A surface that mixes opposite charges with small greasy patches is an awkward thing to bind. Covering a charged group costs it water, so a binder has to offer a polar partner there while fitting nonpolar side chains right next door. That is the problem posed by this site on a KTSC domain-containing protein from Methylomonas, and the binder here is an antibody Fv.

Target: MQMQAVKSSTIEVVGYDKDSRKMRVAFKDRPVQEFCHVPEQLFSDFLKARSKNRFYKRHLQNLFPC

Starting design: VH: EVQLVESGGGLVQPGGSLRLSCAASGYTFSSFFMHWVRQAPGKGLEWIGGILPIEGLTIFSPKFKGRFTISADTSKNTAYLQMNSLRAEDTAVYYCARLPLGRLKAYWGQGTLVTVSS VL: DIQMTQSPSSLSASVGDRVTITCRASSSVSSSDLHWYQQKPGKAPKLLIYSATSLQSGVPSRFSGSRSGTDFTLTISSLQPEDFATYYCQQRDSSTLRVTFGQGTKVEIK

A model of the two together, with the target as the first chain:
């Protein structure tokens, strides 16, 4: 999937695949996390969030298991 | 402990090609950027590029884009630097490294010497 | 791309001297993205200071880092004979993920 850099204290790059609805989050100092069945709008909202770390914790962490 | 070991250096003629390897151990290789850095004799450190192995995402210094490629094999915990159209100025010690990011420490291999000479 | 101009390119100093080395960034660089290394001949670089001001574990307290605007400074408060080495700053551009090293500063003991 196409990965892009983001401004975050904890997250380095992220990507989303519309066809598979998979999202990947590559952290600066933690292993990569993959999320399944992620709505495209949720990824769009993540990219717009002022705090990507807070968005991750509230809306992604443990909520979209593969 | 984290260990990085470069190999594949040696003598090569101008215009030739060489592939360097960086074998990694002691951490989750696929999840973190691996970088190639070179140092010509008596010169400073020069960043070439890096890779995030799980995605195959590469980043390059503009100077090296086109002649050098970076790849990784996650099943072997190994990153590669493919160097083509080599020139005398490519003579250097080549390091693989994990560079500081967040709370991560820096880890460097011992380096492998590439000599480009007719 | 962000350029890192390191100065001086070399210096000679006596044991006990205070030594300062500066890296100037061509544009804004976060403190979290600026690091300092020591390199001795024939060895890989060794991390001294990370995130501009944080001392790496096992590094003597005579080493410190600071920042003023786009100027980042490495200070050795009292130079020791084992501090003969070349010093490099290293930055990461958080938008492109590209890395740049300063040109290096060779420190020689008189």
């Amino acid at each position: 999937m196409q990965m892009q850099a983001v401004k975050s204290s904890t997250i380095e790059v992220v990507g989303y695949d519309k066809d598979s609805r998979k999202m990947r989050v590559a952290f600066k100092d933690r292993p990569v996390q993959e999320f399944c069945h992620v709505p495209e709008q949720l990824f769009s909202d993540f990219l717009k969030a002022r705090s990507k770390n807070r968005f991750y914790k509230r809306h992604l962490q443990n909520l979209f298991p593969c | 402990e984290v260990q990085l070991v470069e190999s594949g250096g040696g003598l090569v003629q101008p215009g030739g090609s060489l592939r360097l390897s960086c074998a990694a151990s002691g951490y989750t290789f696929s999840s973190f950027f691996m970088h190639w850095v070179r140092q010509a004799p008596g010169k400073g450190l020069e960043w070439i590029g890096g890779i995030l192995p799980i995605e195959g995402l590469t980043i390059f210094s503009p100077k090296f884009k086109g002649r050098f490629t970076i790849s990784a094999d996650t099943s072997k915990n190994t990153a590669y630097l493919q160097m083509n159209s080599l020139r005398a100025e490519d003579t250097a010690v080549y390091y693989c490294a994990r560079l500081p990011l967040g709370r991560l420490k820096a880890y460097w291999g011992q380096g492998t010497l590439v000599t480009v000479s007719s | 791309d962000i350029q890192m101009t390191q100065s001086p390119s070399s210096l000679s100093a006596s044991v006990g001297d205070r030594v300062t080395i500066t890296c100037r960034a061509s544009s804004s660089v976060s403190s979290s993205d600026l690091h300092w290394y020591q390199q001795k001949p024939g060895k890989a670089p060794k991390l001294l200071i990370y995130s501009a001001t944080s001392l790496q574990s096992g590094v003597p307290s005579r080493f410190s880092g600071s920042r003023s605007g786009t100027d980042f400074t490495l200070t050795i408060s009292s130079l020791q004979p084992e501090d003969f080495a070349t010093y490099y700053c290293q930055q990461r551009d958080s938008s492109t993920l590209r890395v740049t090293f300063g040109q290096g500063t060779k420190v020689e003991i008189k």

Residues are numbered sequentially along each chain, and those without a VH or VL label belong to the target. All structures and binding changes here are computed, and none has been checked by measurement.

The site spans strand residues, including Glu12, Val13 and Arg24, and loop residues near the N-terminus and from Lys28 to Val32. At the start, VH CDR-H1 lies against the latter loop, VH Glu55 pairs with Arg24, and VL Arg92 pairs with Glu12. Each trial mutates the parent sequence, meaning the best design so far.

Let's talk about VH Phe33Leu with VH Gly102Asn. The pair is predicted to hurt binding, and the parent sequence stays. VH Phe33 packs against Glu12, while VH Gly102 only grazes Lys28 and Asp29. The variant cannot be placed reliably, so losing the ring and crowding the glycine position are both possible causes.

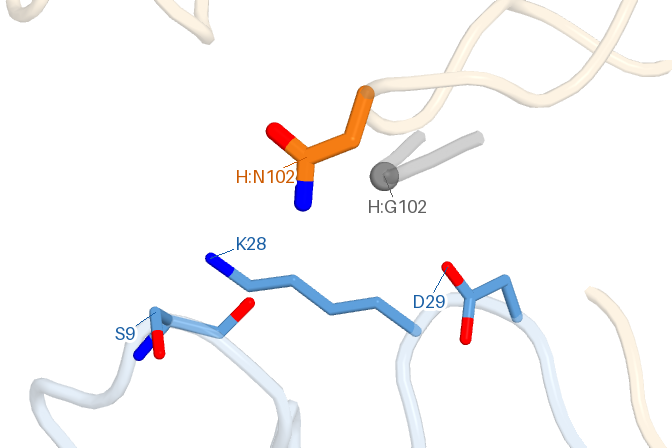
VH Gly102Asn, laid onto the parent's pose near Ser9, Lys28 and Asp29, with the old side chain gray, the new one orange and target residues blue. Each close-up shows one of several predicted models, with close polar atoms joined by dashes; only those that persist from model to model count as bonds in the text.

So, VH Pro100Ala versus the parent sequence: the variant is predicted to bind tighter, and it becomes the new parent. Neither side chain keeps steady contact with the target. Elsewhere, though, Lys28 gains a hydrogen bond from VL Ser32 and a salt bridge with VL Asp33. VL Arg92 now packs on Glu12, while VH Leu101 stops doing so. Removing proline's backbone constraint may let CDR-H3 and its neighbors settle differently around the lysine.

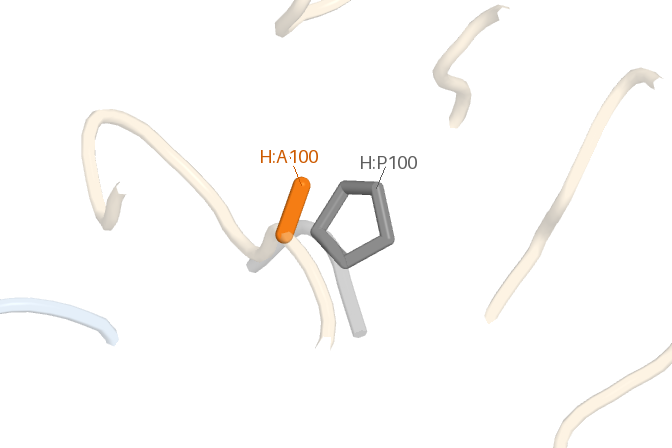
VH Pro100Ala, with no target residue close enough to draw.

If VL Ser30Asp and VL Ser95Val are introduced, binding is expected to improve, and both are carried forward. VL residue 30 goes from no steady contact to brushing Ser9 and Lys28, where a negative charge could be welcome. VL Ser95 brushes Ala5 and Lys7, and the valine only Ala5. VL Arg92 loses its packing on Glu12 but also its unfavorable closeness to Lys28. Better charge balance is plausible, though neither mutation can take the credit alone.

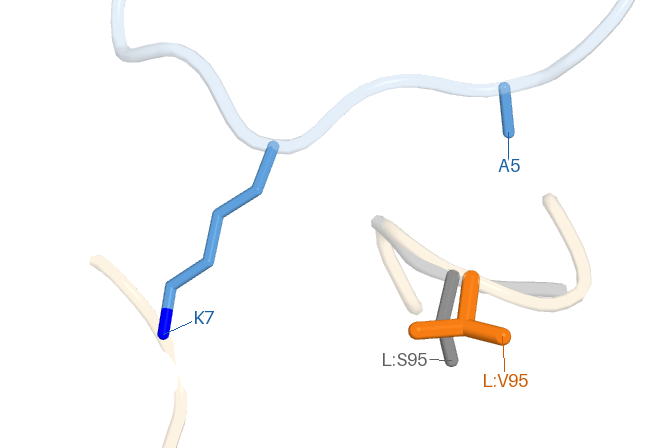
VL Ser95Val beside Ala5 and Lys7.

The variant with VH Phe32Gly and VH Leu104Phe is predicted to underperform the parent sequence by a wide margin. VH Phe32 lies across Asp29, Arg30 and Pro31, and VH Leu104 rests on Asp29. No dependable pose emerges. Stripping away one side chain and enlarging another could each spoil the fit to this loop.

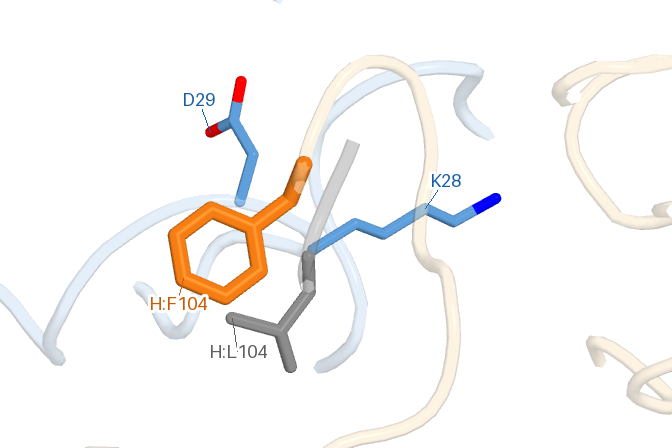
VH Leu104Phe beside Lys28 and Asp29.

Next is VH Ser31Trp, which hurts predicted binding badly. The serine nestles against Pro31 and Val32 and hydrogen-bonds to the Val32 backbone. The tryptophan variant finds no convincing placement, which suggests that a bulky indole cannot make so close an approach.

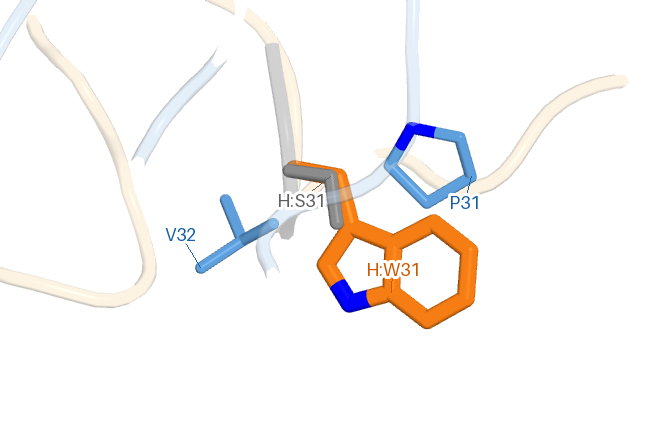
VH Ser31Trp beside Pro31 and Val32.

How does VH Leu52Lys compare with the parent sequence? It is predicted to bind far more weakly, and its position on the target is uncertain. The leucine only skims Val13 and Ala26, but both are nonpolar. A lysine there would probably lose water without finding a partner for its charge.

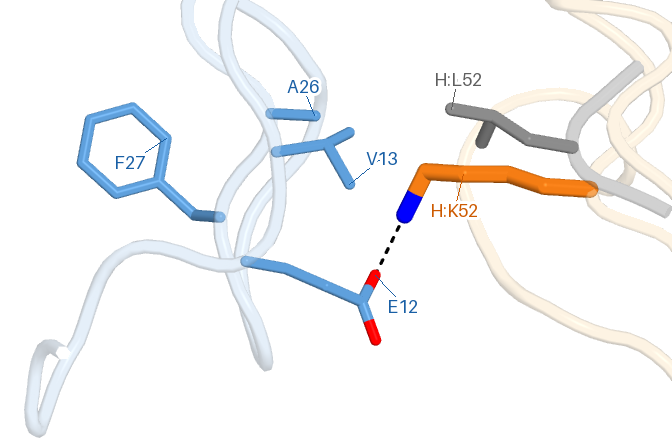
VH Leu52Lys near Glu12, Val13, Ala26 and Phe27.

If VH Ile54Glu and VH Glu55Tyr go in together, predicted binding weakens sharply. VH Ile54 packs on Arg24 and Val32. VH Glu55 forms a salt bridge with Arg24, packs against it and Met3, and hydrogen-bonds to the Met1 backbone. The variant has no trustworthy pose. Moving the acid one position along apparently cannot replace this arrangement, perhaps because it puts a charge beside Val32 and takes one from a well-matched spot.

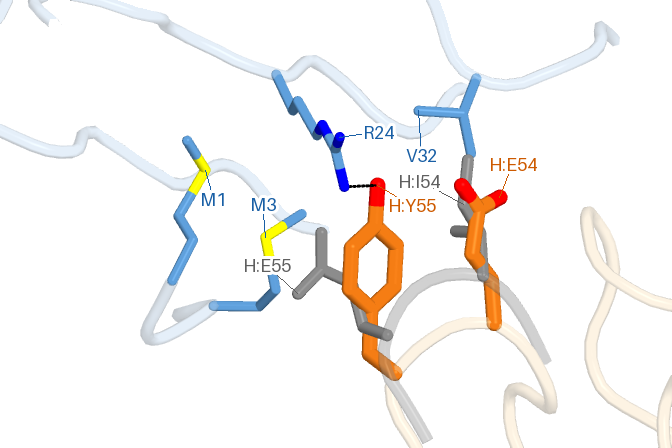
VH Glu55Tyr and VH Ile54Glu near Met1, Met3, Arg24 and Val32.

The computed binding of the VL Asp30Ala and VL Arg92Ile variant falls far short of the parent's, and no clear pose results. The aspartate only brushes Ser9 and Lys28, whereas the arginine makes a salt bridge with Glu12 that isoleucine cannot. That bridge is the likelier loss, but the two mutations are not separated.

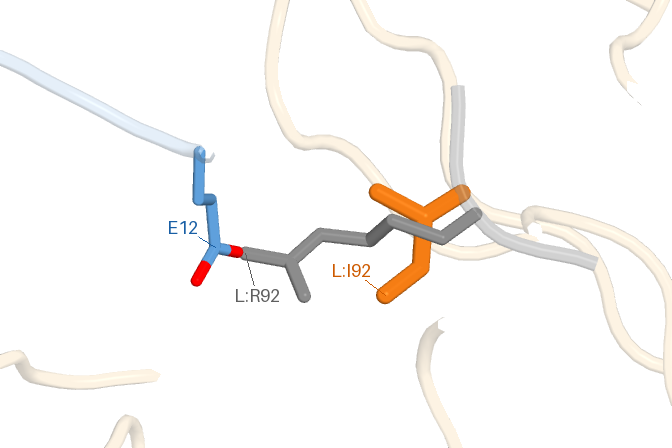
VL Arg92Ile beside Glu12.

Let's turn to VL Ser32Tyr. It is predicted to hurt binding a great deal. The serine's hydrogen bond to Lys28 gives way to tyrosine packing on Ser9, the pose shifts, and VH Arg103 loses its backbone hydrogen bond to Asp29. Both side chains carry a hydroxyl, but tyrosine seems to hold it too far out to serve the lysine.

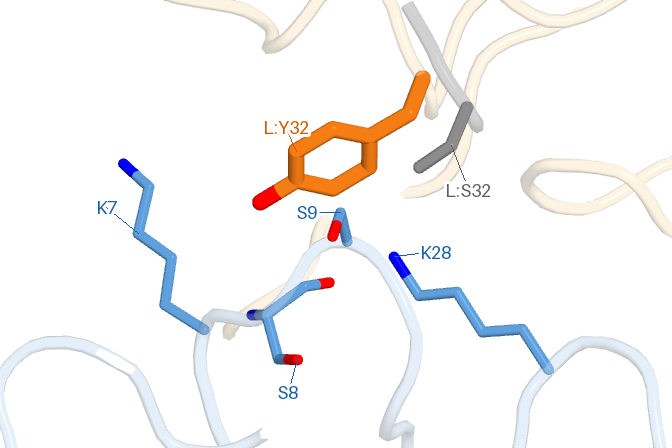
VL Ser32Tyr near Lys7, Ser8, Ser9 and Lys28.

So, VH Phe32Trp plus VH Arg103Tyr versus the parent sequence: modelled binding is much weaker, with no settled pose. VH Phe32 covers Asp29 through Pro31, while VH Arg103 packs on Asp29 and hydrogen-bonds to it through its own backbone. Tryptophan may be the wrong shape, and tyrosine removes a positive charge near the aspartate. Either could be responsible.

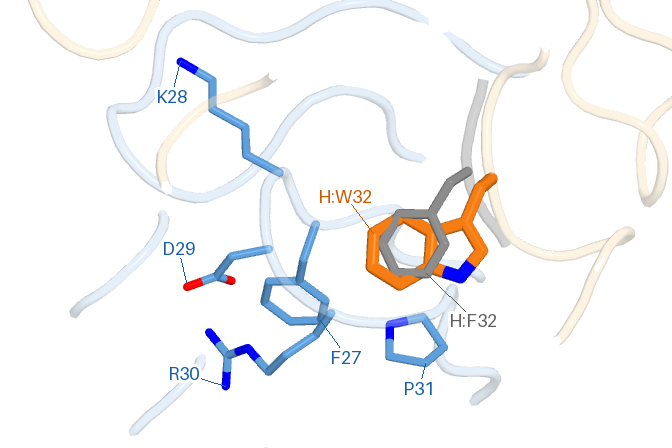
VH Phe32Trp along Phe27, Lys28, Asp29, Arg30 and Pro31.

If VH Ser31Gly and VL Leu97Val are introduced, binding is expected to drop steeply. Glycine makes a backbone-to-backbone hydrogen bond with Val32 but lacks the serine's packing on Pro31 and Val32. VL Leu97 packs on Ala5 and Val13, whereas the shorter valine just grazes them and Glu12. VH Phe32 also lets go of Asp29, and VL Arg92 comes close to Lys28 again. New packing, of VH Leu52 on Val32 and VL Arg92 on Glu12, seems too little to compensate.

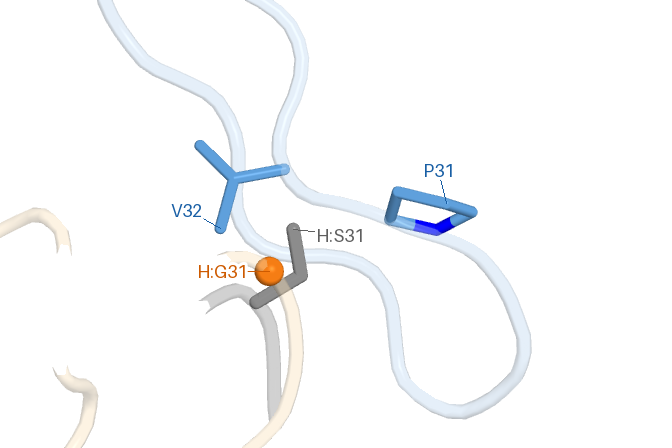
VH Ser31Gly beside Pro31 and Val32.

The VH Phe32Met variant's predicted binding lags far behind the parent's, and it cannot be positioned with confidence. Here the loss of the phenyl ring over Asp29, Arg30 and Pro31 is isolated. Methionine is similarly greasy but flexible, so shape appears to matter. The glycine and tryptophan variants fit that reading, though each has a second mutation.

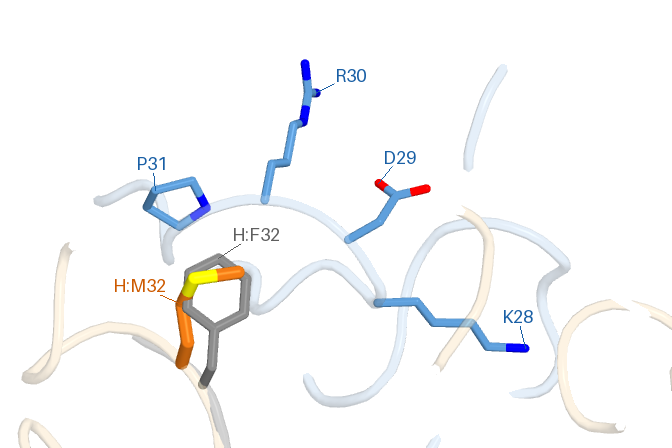
VH Phe32Met along Lys28, Asp29, Arg30 and Pro31.

Let's talk about VH Phe33Arg with VL Ser94Val. Together they are predicted to do binding serious harm. The arginine trades packing on Glu12 for a salt bridge, and the valine adds a faint touch of Lys7 to the serine's light contacts with Ala5 and Val6. But VH Ile54 leaves Arg24, VH Glu55 loses its bond to Met1, VL Leu97 leaves Ala5, and VL Arg92 nears Lys28. Glu12 already has a partner, so another may be worth less than the fit given up.

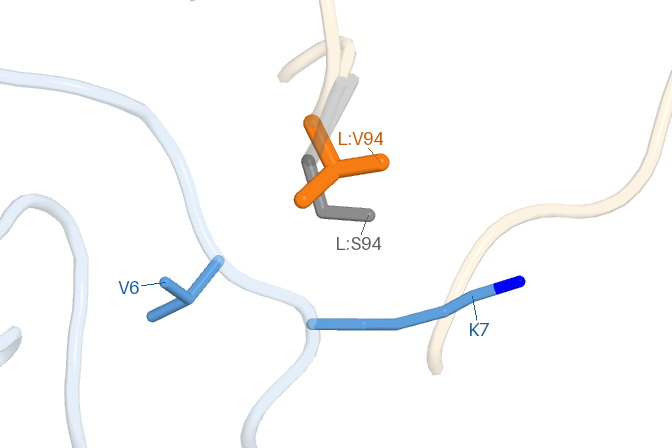
VL Ser94Val beside Val6 and Lys7.

Set VH Leu57Ser against the parent sequence, and the variant is predicted to bind more weakly. The leucine just reaches Met3, and serine makes no steady contact. Even light nonpolar cover at this edge may be useful.

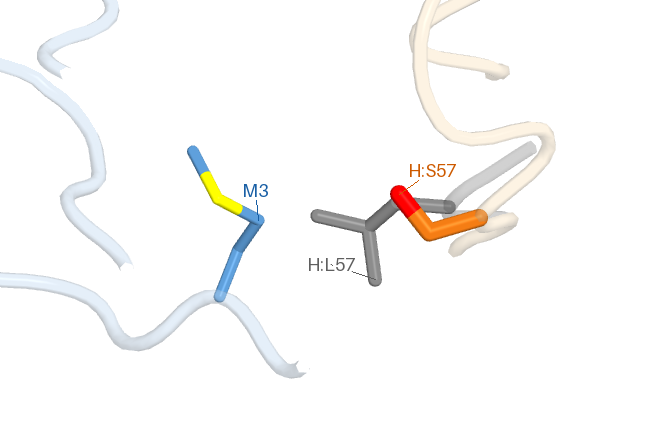
VH Leu57Ser near Met3.

If VL Ser31Asp and VL Val99Thr are introduced, computed binding improves, and both are kept. Neither position contacts the target steadily before or after, although neighboring VL Ser32 gains packing on Ser9. A subtle adjustment of CDR-L1 is possible, but the contacts do not say which mutation matters or why.

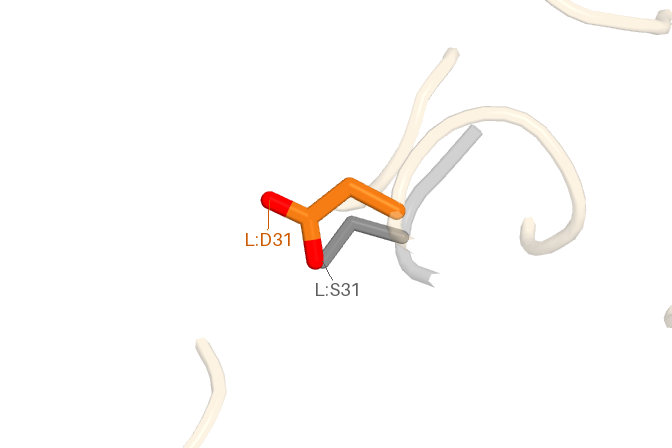
VL Ser31Asp, with no target residue within drawing range.

The best design therefore carries VH Pro100Ala together with VL Ser30Asp, Ser31Asp, Ser95Val and Val99Thr. Its predicted binding is far better than the starting design's, and the modelled interface is moderately confident.

Final design: VH: EVQLVESGGGLVQPGGSLRLSCAASGYTFSSFFMHWVRQAPGKGLEWIGGILPIEGLTIFSPKFKGRFTISADTSKNTAYLQMNSLRAEDTAVYYCARLALGRLKAYWGQGTLVTVSS VL: DIQMTQSPSSLSASVGDRVTITCRASSSVDDSDLHWYQQKPGKAPKLLIYSATSLQSGVPSRFSGSRSGTDFTLTISSLQPEDFATYYCQQRDSVTLRTTFGQGTKVEIK

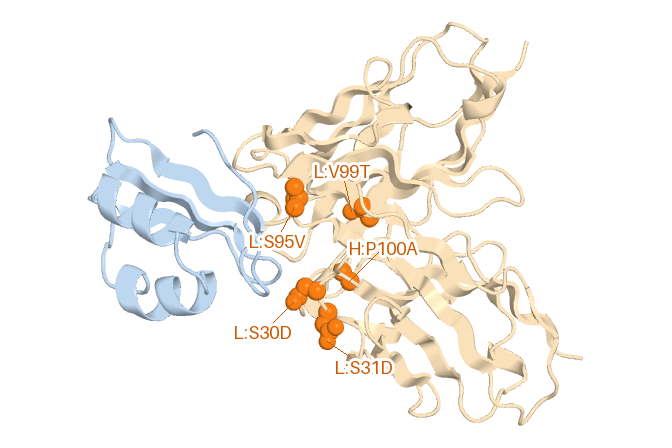
The whole final complex, with the target pale blue, the binder pale orange and side chains that differ from the start as orange spheres.

What does this target want? The predictions favor a small serine at VH 31 against Pro31 and Val32, and a phenyl ring at VH 32 across Asp29 to Pro31, with VH Arg103 and VH Leu104 supporting Asp29. They favor a partner for each key charge: VH Glu55 for Arg24, VL Arg92 for Glu12, and VL Asp33 with the short hydroxyl side chain of VL Ser32 for Lys28. Around these, they favor nonpolar cover from VH Phe33, Leu52, Ile54, Leu57 and Leu101 and from VL Leu97. Several of these preferences rest on paired mutations or on contacts alone, so they are less certain.

The things to avoid are bulk at VH 31 and VL 32, a charge facing Val13 and Ala26, shortened hydrophobic contacts, and poses that bring VL Arg92 close to Lys28. The predicted gains come from positions that touch the target lightly or not at all, so the models favor keeping the main contacts and tuning the loops around them.